The surface that this nanobody covered on bacterial D-aminoacyl-tRNA deacylase was made of a proline-containing acidic loop, a short helix and a nearby arginine. All structures and outcomes here are computational: a prediction, not an assay, decided how each variant fared.

Target sequence: MRTLVQRVTQAAVTVDSRTVGSIERGLLVFVGVGREDTVDEAEWLAKRVAGLRVFETPDGKMNLSVNEVGGSVLAVPQFTLYGECRKGMRPDFINAAPPDAARPVFDAFVDALRREKATVATGAFREHMHVTLVNDGPVTLWIERAHAASGAQAPVGVQ

Starting nanobody sequence: QVQLVESGGGLVQAGGSLRLSCAASGSTSSIRIEGWYRQAPGKERELVAAIDIGDSYTYYADSVKGRFTISRDNAKNTVYLQMNSLKPEDTAVYYCAARDGVTKRTYWGQGTQVTVSS

Structure prediction before any mutation:
Amino acid sequence: MRTLVQRVTQAAVTVDSRTVGSIERGLLVFVGVGREDTVDEAEWLAKRVAGLRVFETPDGKMNLSVNEVGGSVLAVPQFTLYGECRKGMRPDFINAAPPDAARPVFDAFVDALRREKATVATGAFREHMHVTLVNDGPVTLWIERAHAASGAQAPVGVQ
Amino acid sequence: QVQLVESGGGLVQAGGSLRLSCAASGSTSSIRIEGWYRQAPGKERELVAAIDIGDSYTYYADSVKGRFTISRDNAKNTVYLQMNSLKPEDTAVYYCAARDGVTKRTYWGQGTQVTVSS
């Protein structure tokens, strides 16, 4: 599961010129779900995002989380975070989960953020979204969690 | 240049209250965030509470939530820390800090001693 996190003064998602999610100060989080991802990866990443200390204290250090500054999270589903761009000029997305498999994991990520007491707005699945934002910093972080149990599969060439 | 002057410290019994004040003077128009830090003997300075002037958000360390309240009087350029239900663990020198959003400088006060007797 992959996230691209940006610290923002504001961000919004529109679909057909209607706002479907918006925030002021907080974090814009693009979320890609991989084929092997489960609720476990979603919960781990949600805890990391909610606790991420990227807001400044009076001494100039990044010491505060989004909750500690009263900010919000805008979570946007983004399967293109699994784009393979090293093999040709057309990206492939074979490692991204299909929408029906991705939606429950994305929803688990949002639910886990809310259990961490974050205020969460969302984008829209399977829609053409326009995302607007003002990155404040800039501060941009890549956070990912691979499914650790993938090595439990049967050995190759075993009867 | 910004000068910060703390007042209101002193000796108080456990369960008591104190109100700290931090008066700012000089070129204060660009101050974006203010706060209170404390330092006990042999310990590192820690953030206690902060207030973001532009967005009116407040922060509190877990150890003081529900007992301390930070507030600001914009007309007086003064930040307050109301400290209730004081504990011996709150004993420290308390420092006011202010950060200029344009110059990125942090200004510190001289500190005021708070002593909470058991």

Residues are numbered sequentially along each chain, not by an antibody scheme. The target's loop ran from Glu56 to Gly60, and its helix from Asn67 to Val69, flanked by Leu64 and Gly70. The binder's three CDR loops and its framework residues Tyr37, Leu47 and Trp108 met the target's loop, while CDR2 also reached the helix and the target's Arg25. Every mutation below was in the binder and was made on the current lead, initially the starting design.

## Asp52Asn

Asp52, in CDR2, formed a salt bridge with the target's Arg25. In the Asp52Asn variant, predicted recognition of the target was poorer. The model could not place the binder reliably. Asparagine keeps aspartate's shape without its charge, so losing the ion pair may have mattered in this particular background.

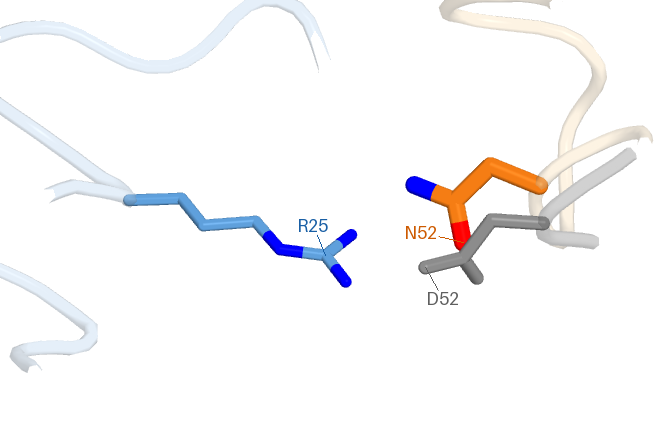
Asp52Asn laid onto the earlier pose near the target's Arg25, with the old side chain gray, the new one orange and target residues blue. These views use one predicted model apiece and draw its polar contacts as dashes; the text follows the consensus of the predictions, so the two can differ.

## Gly35Glu + Arg99Leu

Gly35 in CDR1 grazed the target's Pro58. Arg99 in CDR3 paired with the target's Glu56 and lay against Pro58 and Gly60. This variant was predicted to bind far less tightly than the current lead. No dependable pose emerged. Removing a positive charge and adding a negative one beside an acidic loop could each have hurt.

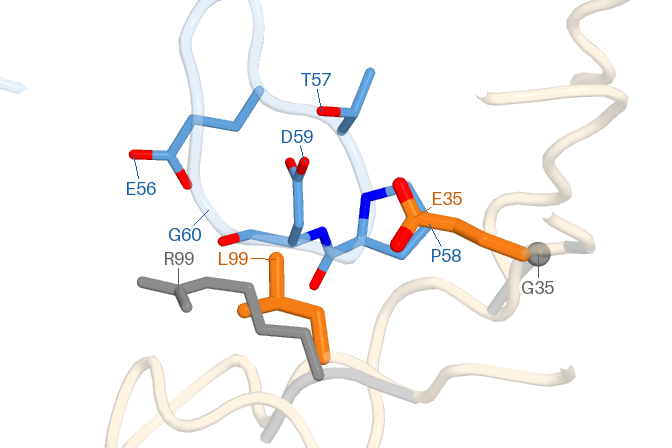
Gly35Glu + Arg99Leu laid onto the earlier pose, with target residues Glu56 to Gly60.

## Thr106Pro

Thr106, in CDR3, hydrogen-bonded to the backbone of the target's Pro58 and rested against Asp59. The short version for Thr106Pro: much worse predicted binding. The binder's placement became uncertain. Proline has neither a hydroxyl nor a backbone NH to donate a hydrogen bond, and it may also have distorted CDR3.

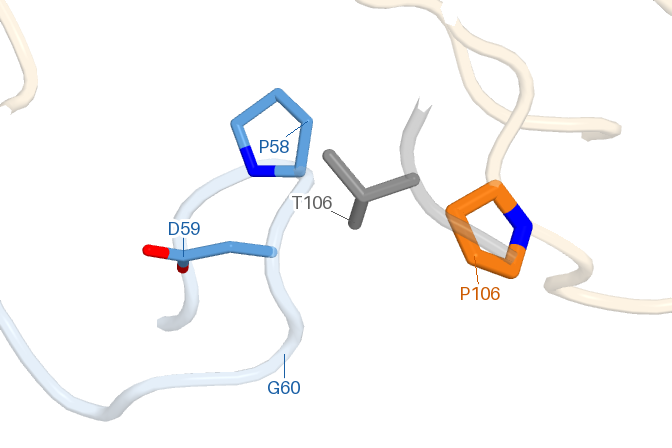
Thr106Pro with the target's Pro58, Asp59 and Gly60.

## Tyr57His

The binder's Tyr57, in CDR2, lay against the target's Arg25, Val69 and Gly70. Given Tyr57His, the model expected essentially unaltered binding. Histidine lost Arg25 but kept Val69 and Gly70, and hydrogen-bonded to the backbone of Glu68 and Gly70. A smaller polar ring apparently made a fair trade, and the lead kept its tyrosine.

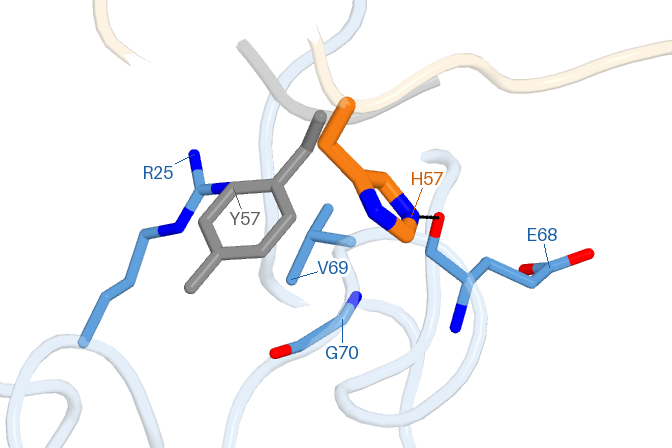
Tyr57His with the target's Arg25, Glu68, Val69 and Gly70.

## Tyr57Lys + Tyr59Gln

This variant replaced both Tyr57 and its CDR2 neighbour Tyr59, which covered the target's Leu64 and Glu68. With both applied, contact with the target was predicted to weaken sharply. The model found no convincing arrangement. Flexible polar chains probably covered the helix less well than flat rings, though neither mutation could be blamed alone.

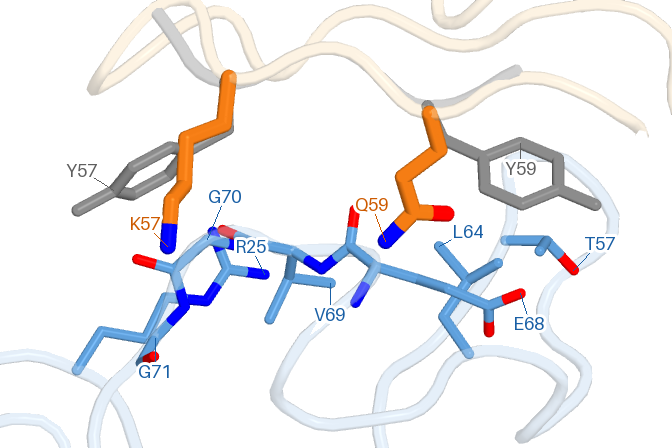
Tyr57Lys + Tyr59Gln laid onto the earlier pose, with target residues including Arg25, Leu64, Glu68 and Val69.

## Ile33Leu

Ile33, in CDR1, sat against the target's Pro58. In the Ile33Leu variant, predicted recognition was better, and it became the current lead. Leucine kept Pro58 and also reached the target's Thr57. It is just as nonpolar as isoleucine but branches farther from the backbone, which probably fitted the loop more closely.

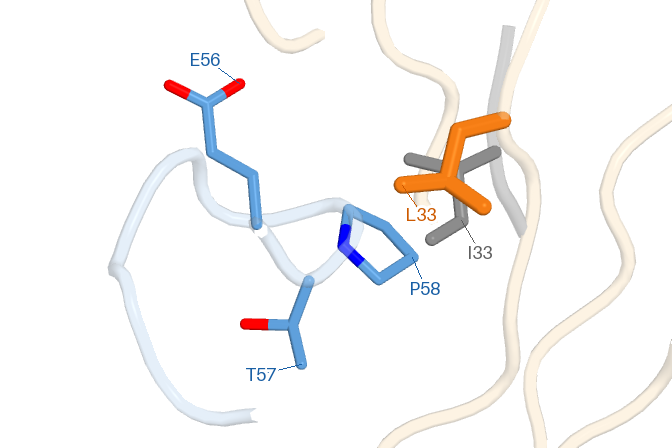
Ile33Leu with the target's Glu56, Thr57 and Pro58.

## Leu33Thr + Tyr59Arg

Leu33 touched the target's Thr57 and Pro58, while the binder's Tyr59 covered Leu64 and Glu68. The variant was expected to bind far less tightly than the current lead. Its pose was unresolved. Threonine offers less nonpolar surface, and any attraction between arginine and Glu68 apparently did not offset the combined losses.

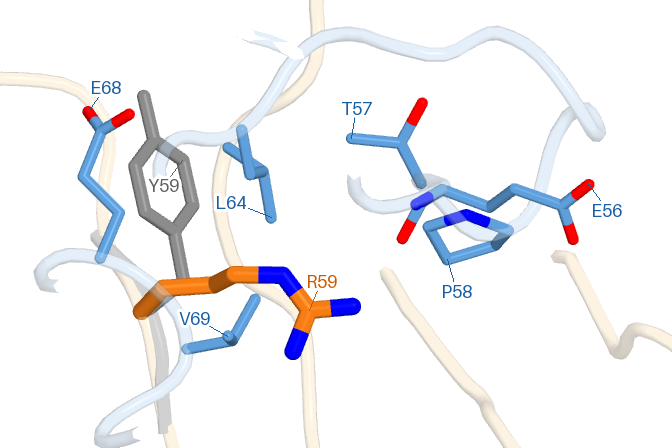
Tyr59Arg laid onto the earlier pose, with target residues including Pro58, Leu64 and Glu68.

## Thr106Arg

In the current lead, Thr106 still hydrogen-bonded to the backbone of the target's Pro58. For Thr106Arg, the forecast was much worse binding. No trustworthy complex was modelled. A positive charge might seem suited to the target's nearby Asp59, but arginine's long chain probably could not reproduce threonine's close fit.

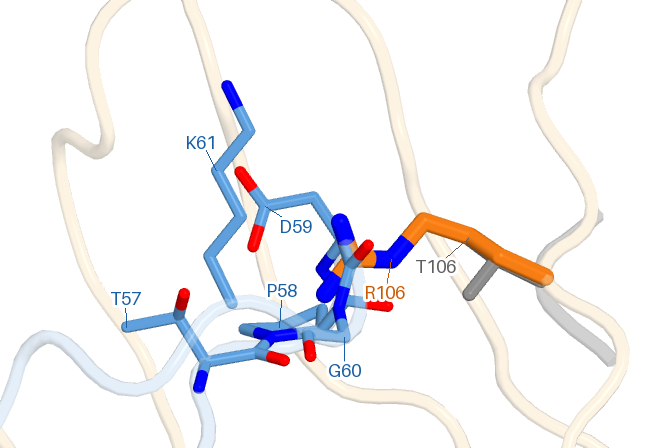
Thr106Arg laid onto the earlier pose, with target residues Thr57 to Lys61.

## Tyr57Gly + Thr106Ser

Here the binder's Tyr57 touched the target's Arg25 and Val69, and Thr106 held the Pro58 backbone. Given both mutations, the model expected greatly diminished binding. It could not settle on a pose. Glycine removed a whole ring and serine a methyl group, so the interface may have loosened at both the helix and the loop.

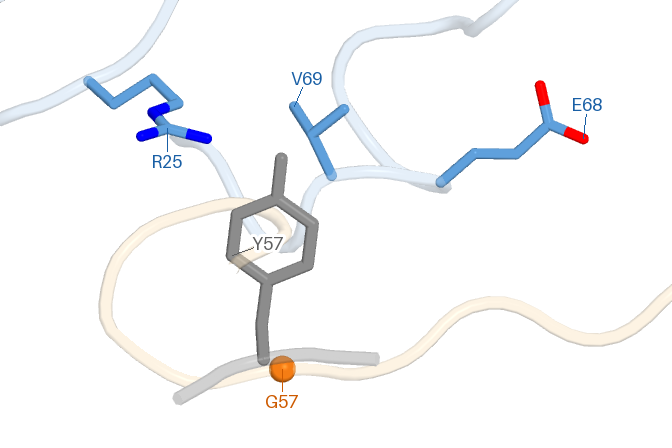
Tyr57Gly laid onto the earlier pose, with the target's Arg25, Glu68 and Val69.

## Ala50Asn + Arg99Asn

Ala50 in CDR2 sat against the target's Pro58, and Arg99 bridged to Glu56 while touching Pro58 and Gly60. When both became asparagine, contact with the target was predicted to weaken greatly. The docking was left in doubt. Asn99 could not form the salt bridge, and Asn50 may have crowded the nonpolar proline with a polar group.

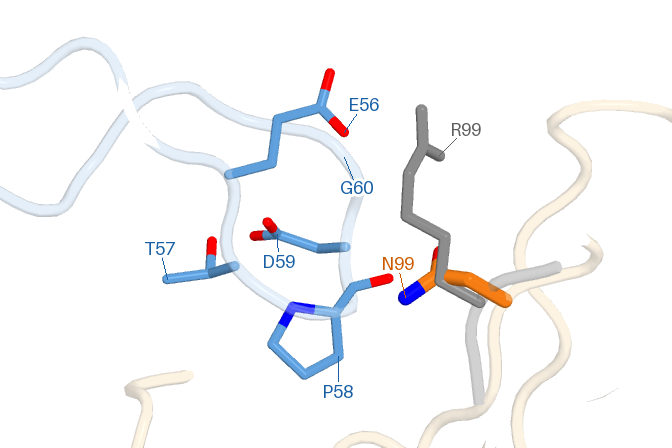
Arg99Asn laid onto the earlier pose, with target residues Glu56 to Gly60.

## Asp52Asn + Ile53Leu

Asp52 still paired with the target's Arg25, while Ile53, next to it in CDR2, made no consistent target contact. In this variant, predicted recognition was better, and both mutations entered the current lead. Asn52 touched Arg25 without a salt bridge, Leu53 made no lasting contact, and the binder's Tyr57 exchanged Arg25 for Gly70.

The contacts did not explain the gain. Asp52Asn alone had scored worse in the starting design, so Leu53, the inherited Leu33 or both may have changed how it was accommodated.

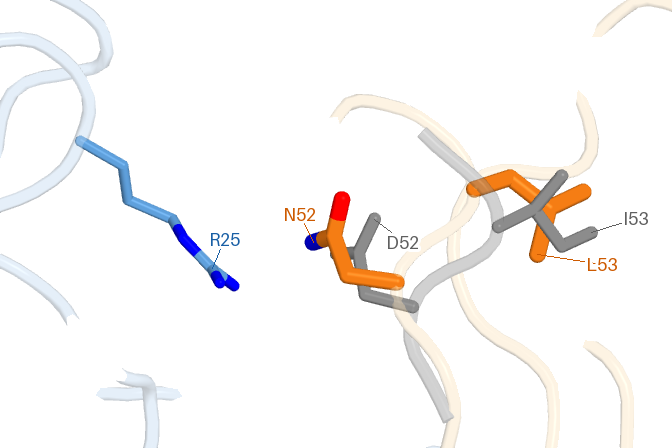
Asp52Asn + Ile53Leu with the target's Arg25.

## Thr106Ser

Thr106 was bonded to the backbone of the target's Pro58 and lay against Asp59. The Thr106Ser variant was predicted to bind far less tightly than the current lead. Its position on the target was indeterminate. Serine keeps the hydroxyl, which suggested that threonine's methyl group mattered too, by filling space or orienting the side chain.

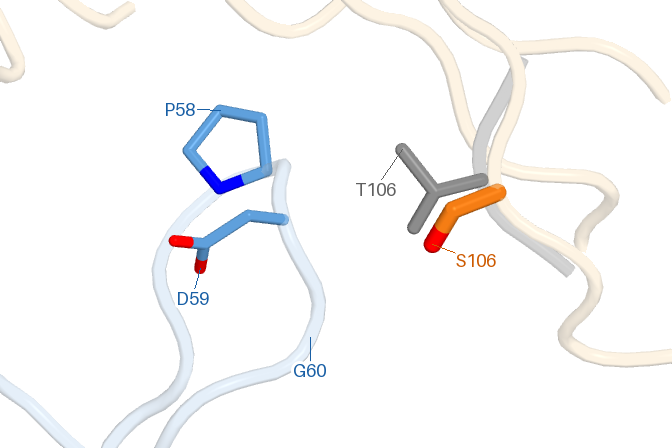
Thr106Ser laid onto the earlier pose, with the target's Pro58, Asp59 and Gly60.

## Asn52Gly + Tyr57Phe

Asn52 touched the target's Arg25, and the binder's Tyr57 rested on Val69 and Gly70. In short, this pair gave much worse predicted binding. No reliable pose was found. Glycine may have made CDR2 too flexible, and phenylalanine lacks tyrosine's polar tip, but their effects could not be separated.

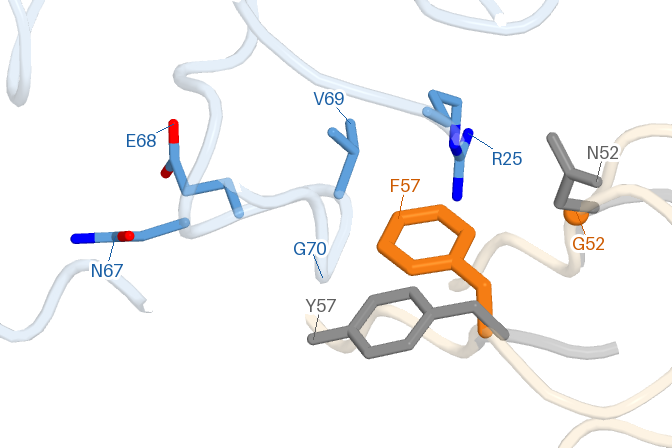
Asn52Gly + Tyr57Phe laid onto the earlier pose, with the target's Arg25 and Asn67 to Gly70.

## Glu34Met

Glu34, in CDR1, only brushed the target's Pro58. Given Glu34Met, the model expected improved binding, and the variant became the current lead. Methionine was just as marginal a contact, so the effect was probably indirect. It may have supported the binder's own fold, or helped by removing a negative charge near the acidic loop.

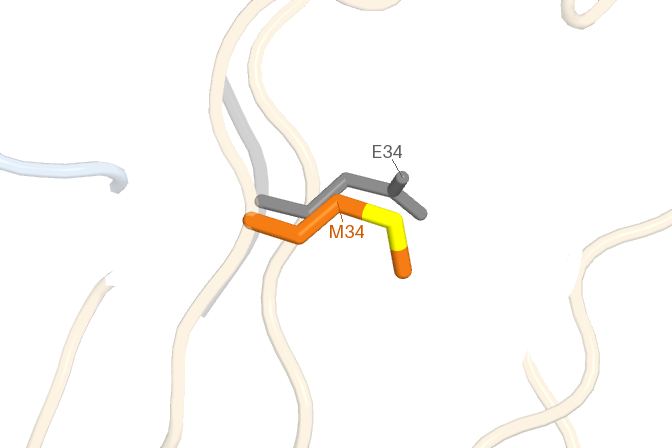
Glu34Met, with no target residue close enough to be drawn.

## Leu33Met + Tyr57Phe

Leu33 lay against the target's Thr57 and Pro58, and the binder's Tyr57 against Val69 and Gly70. With both mutations applied, contact with the target was predicted to weaken. Yet Met33 kept the same partners, and Phe57 kept its own and added Glu68, so the contacts did not account for the decline. Methionine's flexibility or the missing hydroxyl could have been responsible.

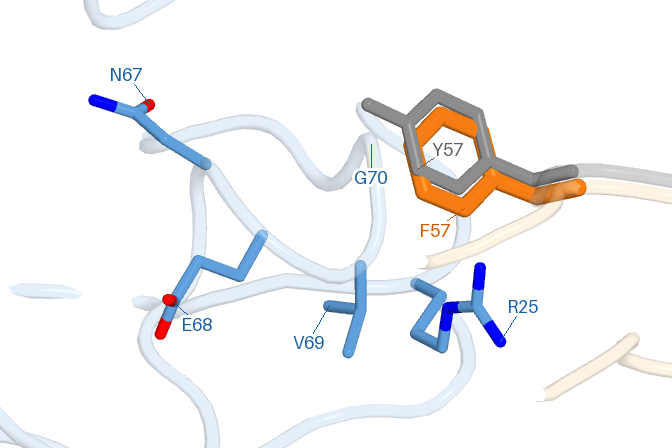
Tyr57Phe with the target's Arg25 and Asn67 to Gly70.

## Tyr59Leu + Thr106Asp

The binder's Tyr59 covered the target's Leu64 and Glu68, while Thr106 engaged Pro58 and Asp59. In this variant, predicted recognition was far poorer. The model gave no credible placement. Aspartate would bring a negative charge next to the target's Asp59, and leucine may have been too short to replace the ring.

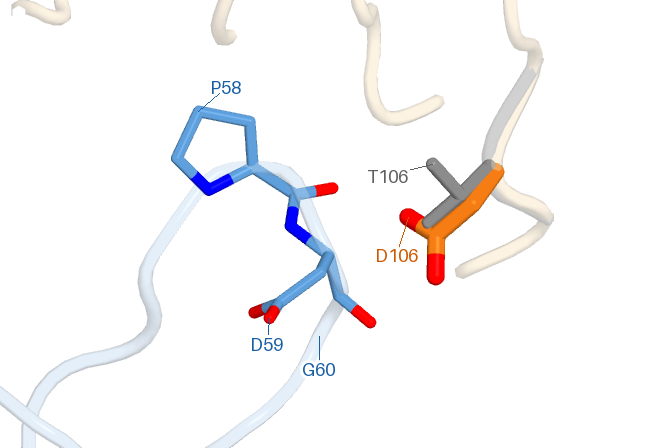
Thr106Asp laid onto the earlier pose, with the target's Pro58, Asp59 and Gly60.

## Tyr59Ala

This time Tyr59, lying across the target's Leu64 and Glu68, was changed alone. The Tyr59Ala variant was expected to bind far less tightly than the current lead. Alanine still touched Leu64 but no longer reached Glu68, suggesting that the ring's broad coverage of the helix was important.

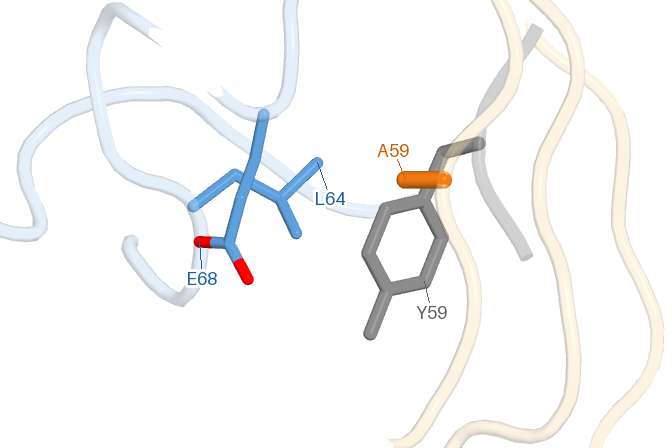
Tyr59Ala with the target's Leu64 and Glu68.

## Thr106Lys

Thr106 retained its hydrogen bond to the target's Pro58 backbone and its contact with Asp59. The short version for Thr106Lys: much worse predicted binding. Lysine still touched Asp59, but its hydrogen bond went to that residue's backbone instead. As with the other replacements here, threonine's compact fit against Pro58 seemed hard to reproduce.

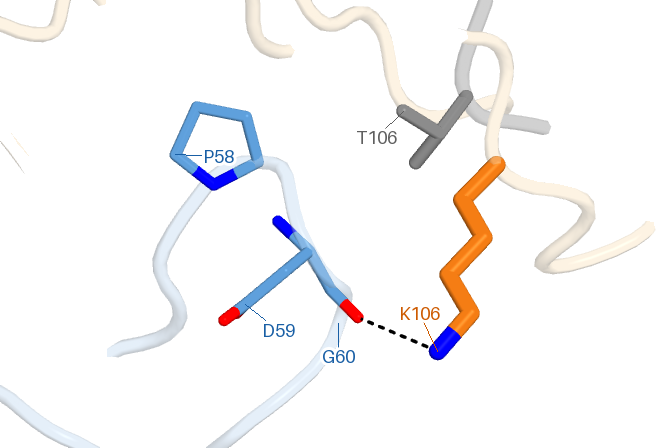
Thr106Lys with the target's Pro58, Asp59 and Gly60.

## What the target wants from a binder

The best design carried Ile33Leu + Glu34Met + Asp52Asn + Ile53Leu. Its predicted binding was far better than the starting design's, though the modelled interface was only moderately confident.

Final nanobody sequence: QVQLVESGGGLVQAGGSLRLSCAASGSTSSIRLMGWYRQAPGKERELVAAINLGDSYTYYADSVKGRFTISRDNAKNTVYLQMNSLKPEDTAVYYCAARDGVTKRTYWGQGTQVTVSS

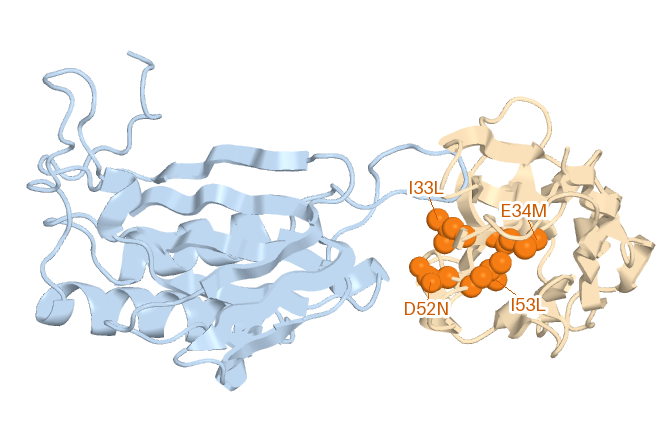
The final complex, with the target pale blue, the binder pale orange and side chains that differ from the start as orange spheres.

The predictions favored surrounding the target's Pro58 with nonpolar surface from the binder's Leu33, Tyr37, Leu47 and Ala50, with leucine preferred to isoleucine at position 33. Tyr37 also hydrogen-bonded to the target's Asp59, against which Trp108 rested, although the framework residues were never varied. Position 106 called for threonine, since even serine fared badly. Arg99 supplied a positive partner for the target's Glu56 and seemed worth keeping, though it was only replaced alongside other mutations.

At the target's helix, the predictions favored rings: tyrosine at binder position 59 over Leu64 and Glu68, and tyrosine or histidine at 57 over Val69 and Gly70. The binder's Asp55 kept a salt bridge to the target's Arg25, while the value of a charge at 52 depended on the surrounding sequence. Methionine was preferred to glutamate at 34, probably for indirect reasons.

The predictions argued against replacing Thr106, even with a charge complementary to the loop, and against shrinking Tyr59. Less certainly, because these changes came in pairs, they also disfavored removing Arg99, losing the ring at 57, and placing new polar or acidic side chains close to the target's Pro58 and Asp59.